# Fitting a nanobody to the helices of FlgN

The binder, a nanobody, covers a mostly helical surface of the bacterial flagellar protein FlgN, where a small nonpolar patch lies among charged and polar side chains.

Target sequence: MKSVRGEFVRKLGCLRLELQHLEESLRTNNLSGIEDQSRSIQDLLLDLVKQQRKLTRAEQLSLRPRFASLREDALHSLEVARRILDDSLEAMLVLVKSVQETSGYGRDAQGTSIMVDRKA

Starting binder: EVQLQASGGGLVQAGGSLRLSCAASRSISSLRYMGWYRQAPGKQRELVASITSGGGTYYPDSVKGRFAISRDNAENTVYLQMNSLKPEDTAVYYCNTHDYSADMFWGQGTQVTVSS

Modelled complex:
């Protein structure tokens, strides 16, 4: 298990596990987990790029399906993150609007609305 | 270097429960991930549960809601509680850890057999 290919495959497995935990951290709003897993992913990716150059071309071609699978997992995690962010922003906007309506601040007292630029 | 000893496997009827244990030779608080994989004959090894040092967990959909991973730092042990077992859960189960240097360590397998 000391071959360059063997260590590369092992580190690909570690990267997949990091992505799986990152997705769960995103779903549970675990900010320390998001930070920790993201840092580990960055470190692993840099190391894998360096080790890829030590592989033969035949070895690189044999590993292409594993790269494609990891790319799909990473894209899925990014879509989960985007959806969670969109939902969080909508919830905050609802709360801000509710506070403004109950307080009358900045809208009714001055005849001037709070100028929050609402973009779709 | 981490040595892992898995135990708790056995034969159980469908719908039953088992609890697997994985004892580590050093403090599990120093390990990044601990988890359980399984491998049925002729199939690829697959992750079934993973827990972080901070207690965060991950499960694939095939076992989510039926399996629960937990850790006991005082005993240096990680547990896998398996409920509502199905014949499809029959496999050799392996305890695994991943340290902060991306080195992986594996325990010996323990057989779990679920009869219908």
């Amino acid at each position: 298990m000391k071959s360059v290919r063997g260590e590369f495959v092992r580190k690909l497995g570690c990267l997949r596990l990091e992505l799986q935990h990152l997705e769960e951290s995103l779903r549970t709003n675990n900010l320390s987990g998001i930070e920790d897993q993201s840092r580990s992913i960055q470190d692993l990716l840099l190391d894998l790029v360096k080790q890829q150059r030590k592989l033969t071309r035949a070895e690189q071609l044999s590993l292409r399906p594993r790269f494609a699978s990891l790319r799909e997992d990473a894209l899925h995690s990014l879509e989960v993150a985007r959806r969670i962010l969109d939902d969080s922003l909508e919830a905050m906007l609802v709360l801000v609007k509710s506070v403004q309506e109950t307080s009358g601040y900045g809208r009714d007292a001055q005849g001037t609305s709070i100028m929050v630029d609402r973009k779709a | 270097e981490v040595q892992l000893q898995a135990s708790g496997g056995g034969l159980v009827q469908a719908g039953g429960s088992l609890r697997l244990s994985c004892a580590a030779s050093r403090s599990i608080s120093s390990l990044r991930y601990m988890g359980w994989y399984r491998q049925a004959p002729g199939k690829q090894r697959e992750l079934v549960a993973s827990i972080t040092s901070g207690g965060g967990t991950y499960y694939p959909d095939s076992v989510k809601g039926r399996f629960a991973i937990s850790r006991d730092n005082a005993e240096n042990t990680v547990y896998l509680q398996m409920n509502s077992l199905k014949p499809e859960d029959t496999a050799v189960y392996y305890c695994n850890t991943h340290d902060y240097s991306a080195d992986m360590f594996w325990g010996q397998g323990t057989q779990v057999t679920v009869s219908s």

Residues are numbered sequentially along each chain, not by an antibody scheme. Every swap is in the binder's loops (CDR1 to CDR3), and each mutant is compared with the best so far, the working design. All structures and outcomes here come from computer prediction, not from laboratory measurement.

## Mutant 1

In CDR1, Tyr33 rests against target Leu17, Glu18 and His21, hydrogen bonding to the glutamate. In CDR2, Thr57 grazes target His21 and Glu24, and Tyr58 lies on target Gln20 and His21. What follows from Tyr33 to Thr, Thr57 to His and Tyr58 to His?

Result: A large predicted loss. The model cannot place the binder reliably, perhaps because both tyrosines give way to smaller, polar residues.

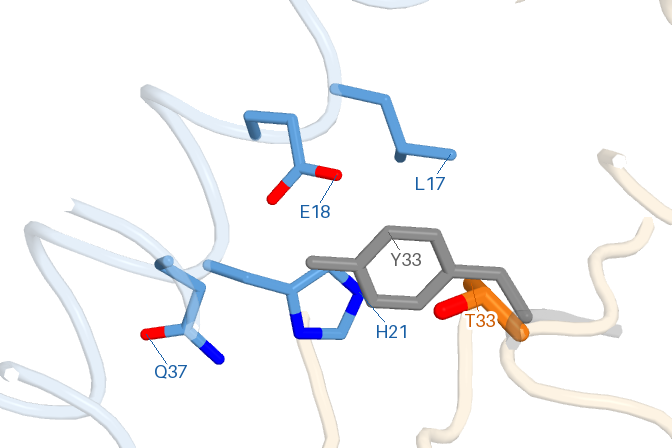
Tyr33 to Thr overlaid on the earlier pose, with the old side chain gray, the new orange, and target Leu17, Glu18 and His21 blue. Only one of the repeated predictions is pictured each time, with dashes for its possible hydrogen bonds; the text counts only contacts that most of the models share.

## Mutant 2

Gly56 in CDR2 brushes target His21, which binder Tyr58 also covers. How do Gly56 to Ala and Tyr58 to Phe fare?

Result: The pair is predicted to strengthen binding and joins the working design. Phe58 keeps the tyrosine's contacts, suggesting the hydroxyl is dispensable, while Ala56 adds a faint contact with target Asn30.

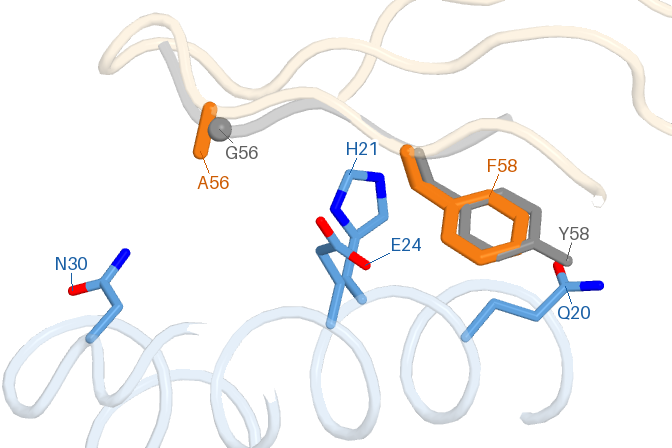
Tyr58 to Phe and Gly56 to Ala near target Gln20, His21 and Asn30.

## Mutant 3

Gly54 in CDR2 has no steady partner, Phe58 covers target Gln20 and His21, and His98 in CDR3 meets target Cys14 and Leu17. What about Gly54 to Arg, Phe58 to Leu and His98 to Tyr?

Result: A predicted gain, and all three carry forward. Tyr98 adds packing and a hydrogen bond with target Glu18, Leu58 adds target Glu24, and Arg54 grazes target Ser32. Binder Met104 also reaches target Leu17. Fuller coverage of the helix may explain the gain, though no swap is tested alone.

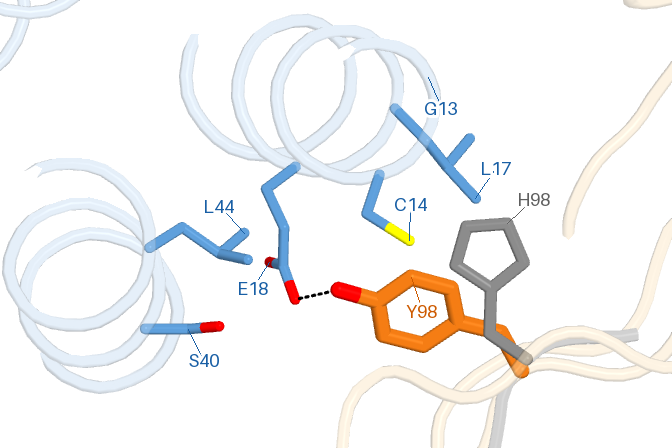
His98 to Tyr beside target Cys14, Leu17 and Glu18.

## Mutant 4

Tyr33 hydrogen bonds to target Glu18, and Ala56 just reaches target Asn30. What do Tyr33 to Phe and Ala56 to Ile do?

Result: This mutant is less likely to bind, by the model. Phe33 keeps its packing and adds target Cys14, while Ile56 makes only glancing contacts. Binder positions 33 and 98 both lose their hydrogen bonds to target Glu18, possibly without enough new packing to compensate.

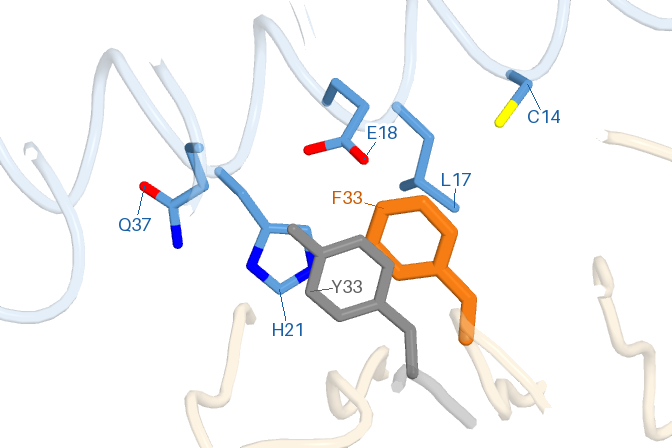
Tyr33 to Phe among target Cys14, Leu17, Glu18 and His21.

## Mutant 5

In CDR2, Ser50 touches and hydrogen bonds to target His21, while Thr52 skims target His21 and Gln37. What comes of Ser50 to Ala and Thr52 to Ser?

Result: Predicted binding weakens sharply, and no dependable pose emerges. Alanine lacks the hydroxyl that bonds to the histidine, a plausible cause.

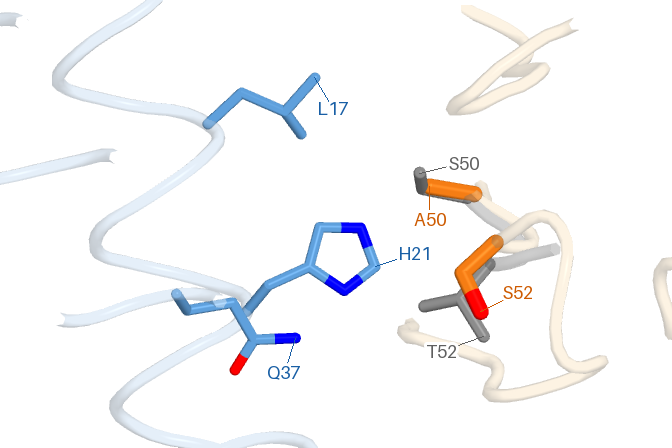
Ser50 to Ala and Thr52 to Ser on the earlier pose, near target His21 and Gln37.

## Mutant 6

Tyr33 and Tyr98 both cover target Leu17 and Glu18; Leu58 lies on target Gln20, His21 and Glu24. How do Tyr33 to Arg, Leu58 to Arg and Tyr98 to Gln compare?

Result: A large predicted loss, leaving the binder's placement uncertain. Despite the nearby glutamates, flexible polar side chains probably replace this packing poorly.

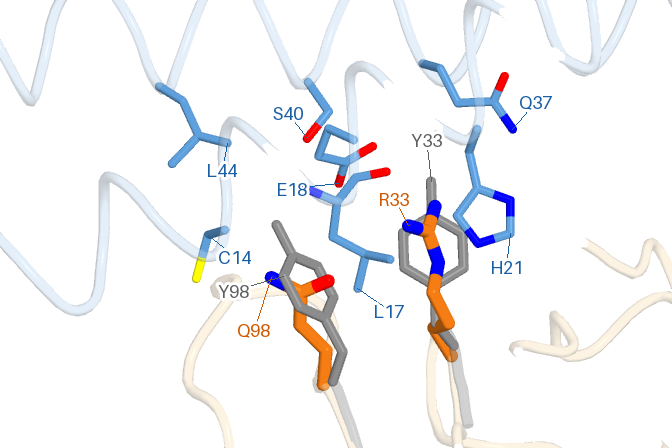
Tyr33 to Arg and Tyr98 to Gln on the earlier pose, facing target Leu17 and Glu18.

## Mutant 7

Arg32 in CDR1 forms salt bridges with target Glu18 and Asp36, and Leu58 spans target Gln20, His21 and Glu24. What happens with Arg32 to Lys and Leu58 to His?

Result: The swaps are predicted to weaken binding. Lys32 keeps the bridges and hydrogen bonds to target Ser40, but His58 retains only target Gln20, making lost packing the likelier cause.

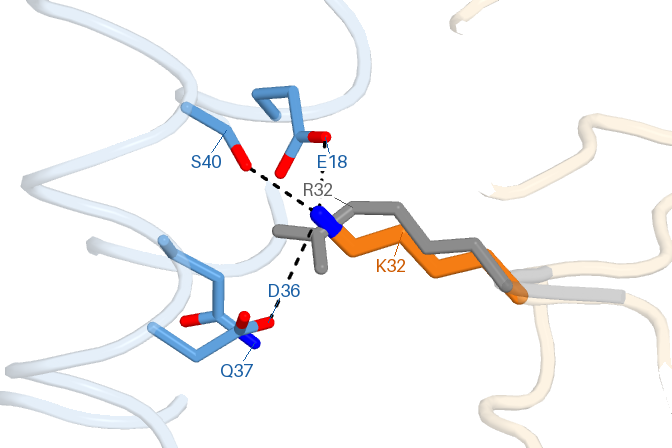
Arg32 to Lys with target Glu18, Asp36 and Ser40.

## Mutant 8

Ser50 bonds to target His21, Thr57 brushes target Glu24, and Leu58 contacts both. What is the effect of Ser50 to Gly, Thr57 to Gly and Leu58 to Glu?

Result: By the model, the mutant is far less likely to bind, and its pose is unresolved. The glycines may loosen the loop, and Glu58 may repel target Glu24.

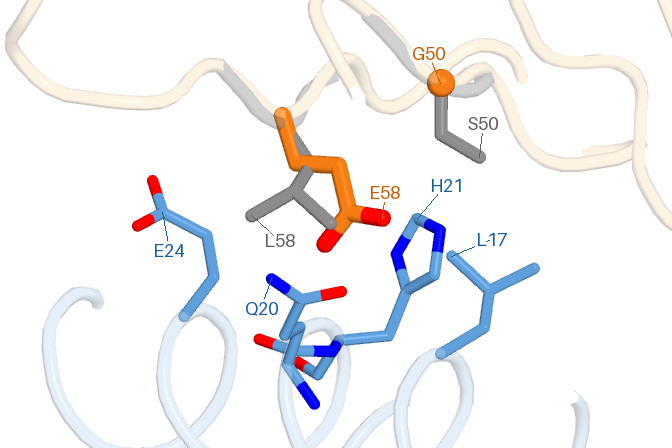
Leu58 to Glu and Ser50 to Gly on the earlier pose, by target His21 and Glu24.

## Mutant 9

Tyr33 and Tyr98 each press on target Leu17 and bond to target Glu18. Where do Tyr33 to Thr and Tyr98 to Asn lead?

Result: To a large predicted loss. The binder shifts, Thr33 hardly reaches the helix, and Asn98 keeps only target Leu17. Binder Arg54 gains a salt bridge to target Asp36, while binder Asp103 loses its bridge to target Arg10. The shorter side chains probably leave the center underfilled.

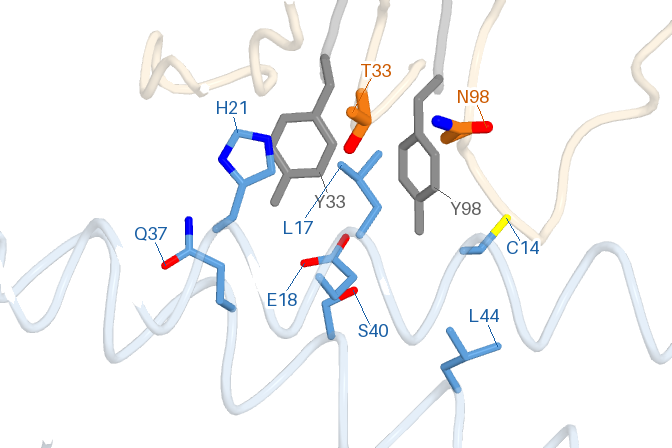
Tyr98 to Asn and Tyr33 to Thr opposite target Cys14, Leu17 and Glu18.

## Mutant 10

Tyr33 and Leu58 both contact target His21, and Ala56 skims target Asn30. What about Tyr33 to Val, Ala56 to Asn and Leu58 to Asn?

Result: Binding is predicted to weaken greatly, with no trustworthy pose. Reduced nonpolar surface at binder positions 33 and 58 may be responsible.

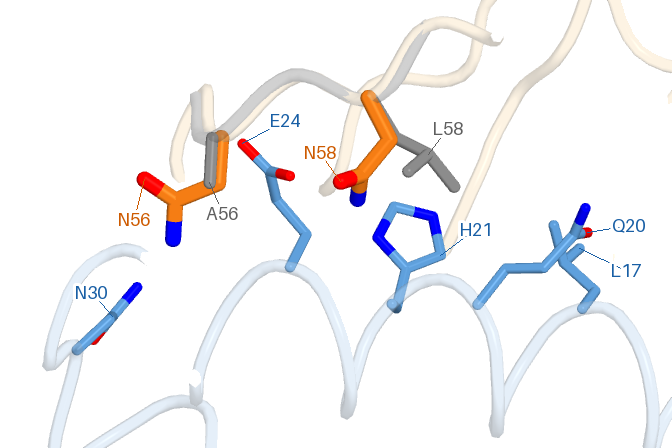
Leu58 to Asn and Ala56 to Asn on the earlier pose, near target His21, Glu24 and Asn30.

## Mutant 11

Tyr33 covers target Leu17, Glu18 and His21, and Leu58 continues along the helix to target Glu24. How do Tyr33 to Ile and Leu58 to Arg fare?

Result: The predicted loss is large, and the model finds no convincing placement. Arginine may suit the leucine's packing site poorly, though its effect is not isolated.

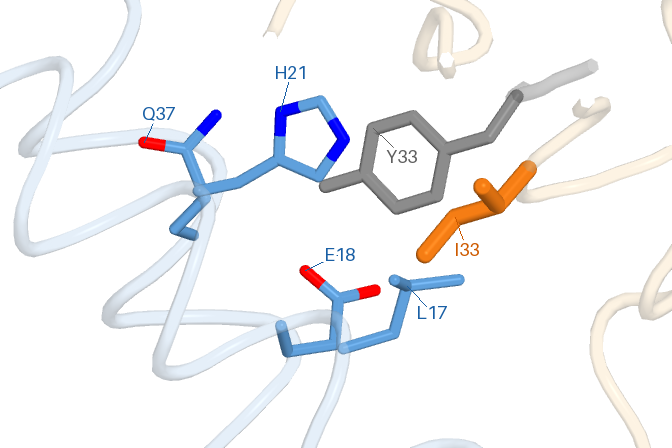
Tyr33 to Ile beside target Leu17, Glu18 and His21.

## Mutant 12

Thr52 lightly touches target His21 and Gln37, as Thr57 does target Glu24. What do Thr52 to Ile and Thr57 to Leu bring?

Result: The model makes binding much less likely. Without a reliable pose, the contacts cannot explain why.

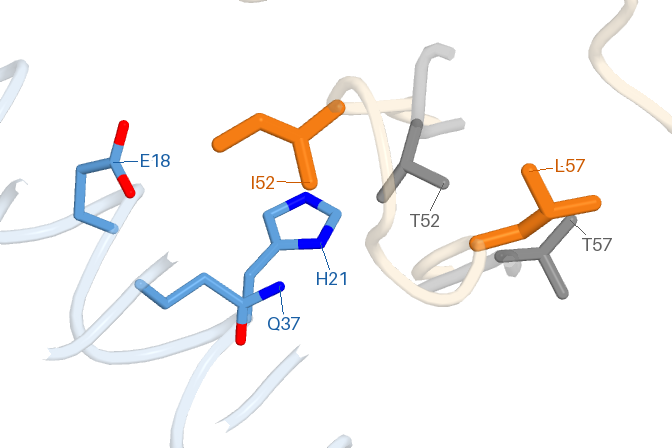
Thr52 to Ile and Thr57 to Leu with target Glu18, His21 and Gln37.

## Mutant 13

Arg32 pairs with target Glu18 and Asp36; Leu58 rests on target Gln20, His21 and Glu24. What follows from Arg32 to Asn and Leu58 to Thr?

Result: A steep predicted loss, with no settled pose. Removing a complementary charge and shortening a packing residue could both contribute.

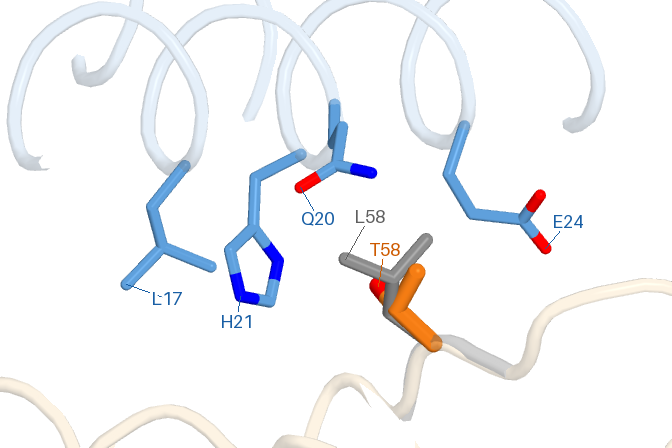
Leu58 to Thr on the earlier pose, against target Gln20, His21 and Glu24.

## Mutant 14

Tyr33 sits over target Leu17, Glu18 and His21, Arg54 grazes target Ser32, and Asp103 in CDR3 pairs with target Arg10. What happens with Tyr33 to Lys, Arg54 to Tyr and Asp103 to Lys?

Result: Together they are predicted to weaken binding severely, and the pose is uncertain. Lys103 may repel target Arg10, while Lys33 would put a charge beside nonpolar target Leu17.

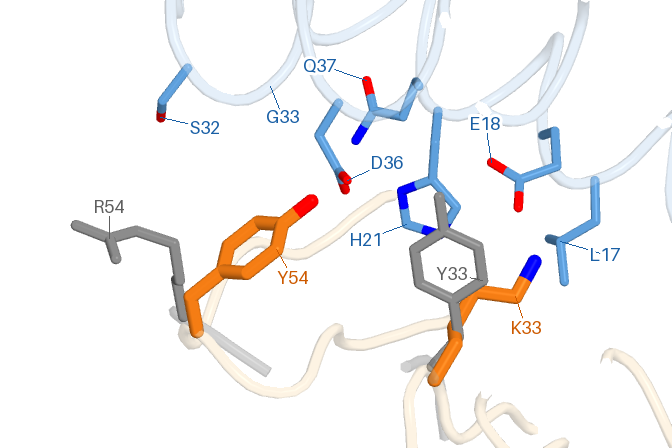
Tyr33 to Lys and Arg54 to Tyr on the earlier pose, near target Leu17, Glu18, Ser32 and Asp36.

## Mutant 15

Arg32 bridges target Glu18 and Asp36, and Ala102 in CDR3 makes a backbone hydrogen bond to target Arg10. How do Arg32 to Asn and Ala102 to Asp compare?

Result: Binding is far less likely, by the model, which offers no firm pose. The lost positive charge is a reasonable suspect, though the aspartate may also fit poorly.

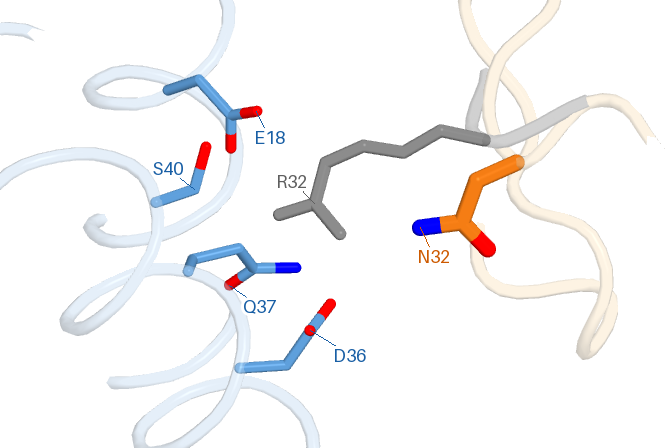
Arg32 to Asn on the earlier pose, with target Glu18 and Asp36.

## Mutant 16

Tyr33 lies on target Leu17, Glu18 and His21, while Thr52 only skims target His21 and Gln37. What comes of Tyr33 to Ile and Thr52 to Leu?

Result: A predicted gain, and both swaps are kept. Ile33 holds target Leu17 and Glu18, and Leu52 settles against target His21 and Gln37. Binder Arg32 trades its bridge to target Asp36 for a hydrogen bond to target Ser40, as binder Arg54 packs against that aspartate. Binder positions 33 and 98 lose their hydrogen bonds to target Glu18, as in mutant 4, but here the new packing seems to compensate. Mutant 11 also carries Ile33, so its loss probably reflects Arg58 or the absence of Leu52.

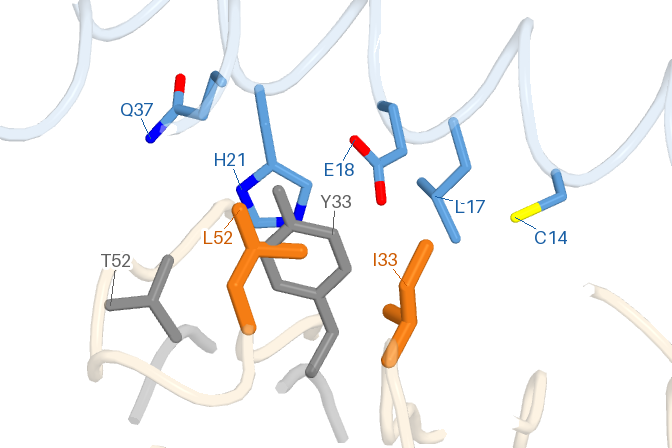
Tyr33 to Ile and Thr52 to Leu against target Leu17, Glu18, His21 and Gln37.

## What FlgN wants from a binder

Mutant 16 is the best overall, a large predicted gain over the start with a confidently modelled interface. It carries Tyr33 to Ile, Thr52 to Leu, Gly54 to Arg, Gly56 to Ala, Tyr58 to Leu and His98 to Tyr.

Final binder: EVQLQASGGGLVQAGGSLRLSCAASRSISSLRIMGWYRQAPGKQRELVASILSRGATLYPDSVKGRFAISRDNAENTVYLQMNSLKPEDTAVYYCNTYDYSADMFWGQGTQVTVSS

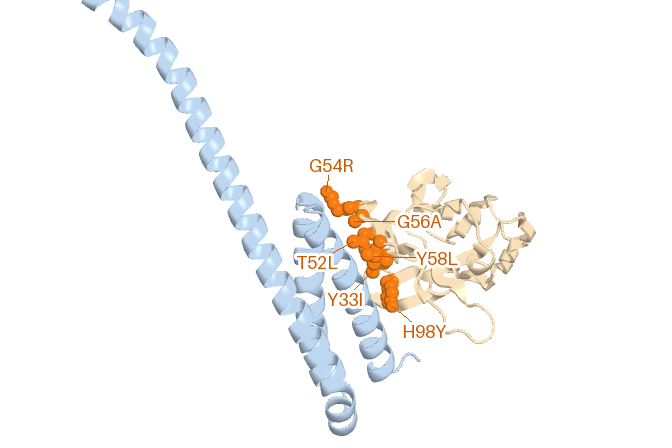
The final complex, with FlgN pale blue, the binder pale orange and side chains that differ from the start as orange spheres.

The predictions favor nonpolar or aromatic side chains along the target helix bearing Cys14, Leu17 and His21, supplied by binder Tyr98, Ile33, Leu52 and Leu58. Around this core, they favor a small hydrogen-bonding residue at binder position 50 for target His21, and positive charges at binder positions 32 and 54 for target Glu18 and Asp36.

They disfavor charged or small polar residues at binder positions 33 and 58, polar amides at 98, and removal of the charge at 32 or the hydroxyl at 50. Hydrophobicity alone is no guarantee, since Leu at binder position 52 accompanies a predicted gain and Ile a large predicted loss. Because every mutant combines swaps, these preferences remain inferences, and the combinations are better supported than any single swap.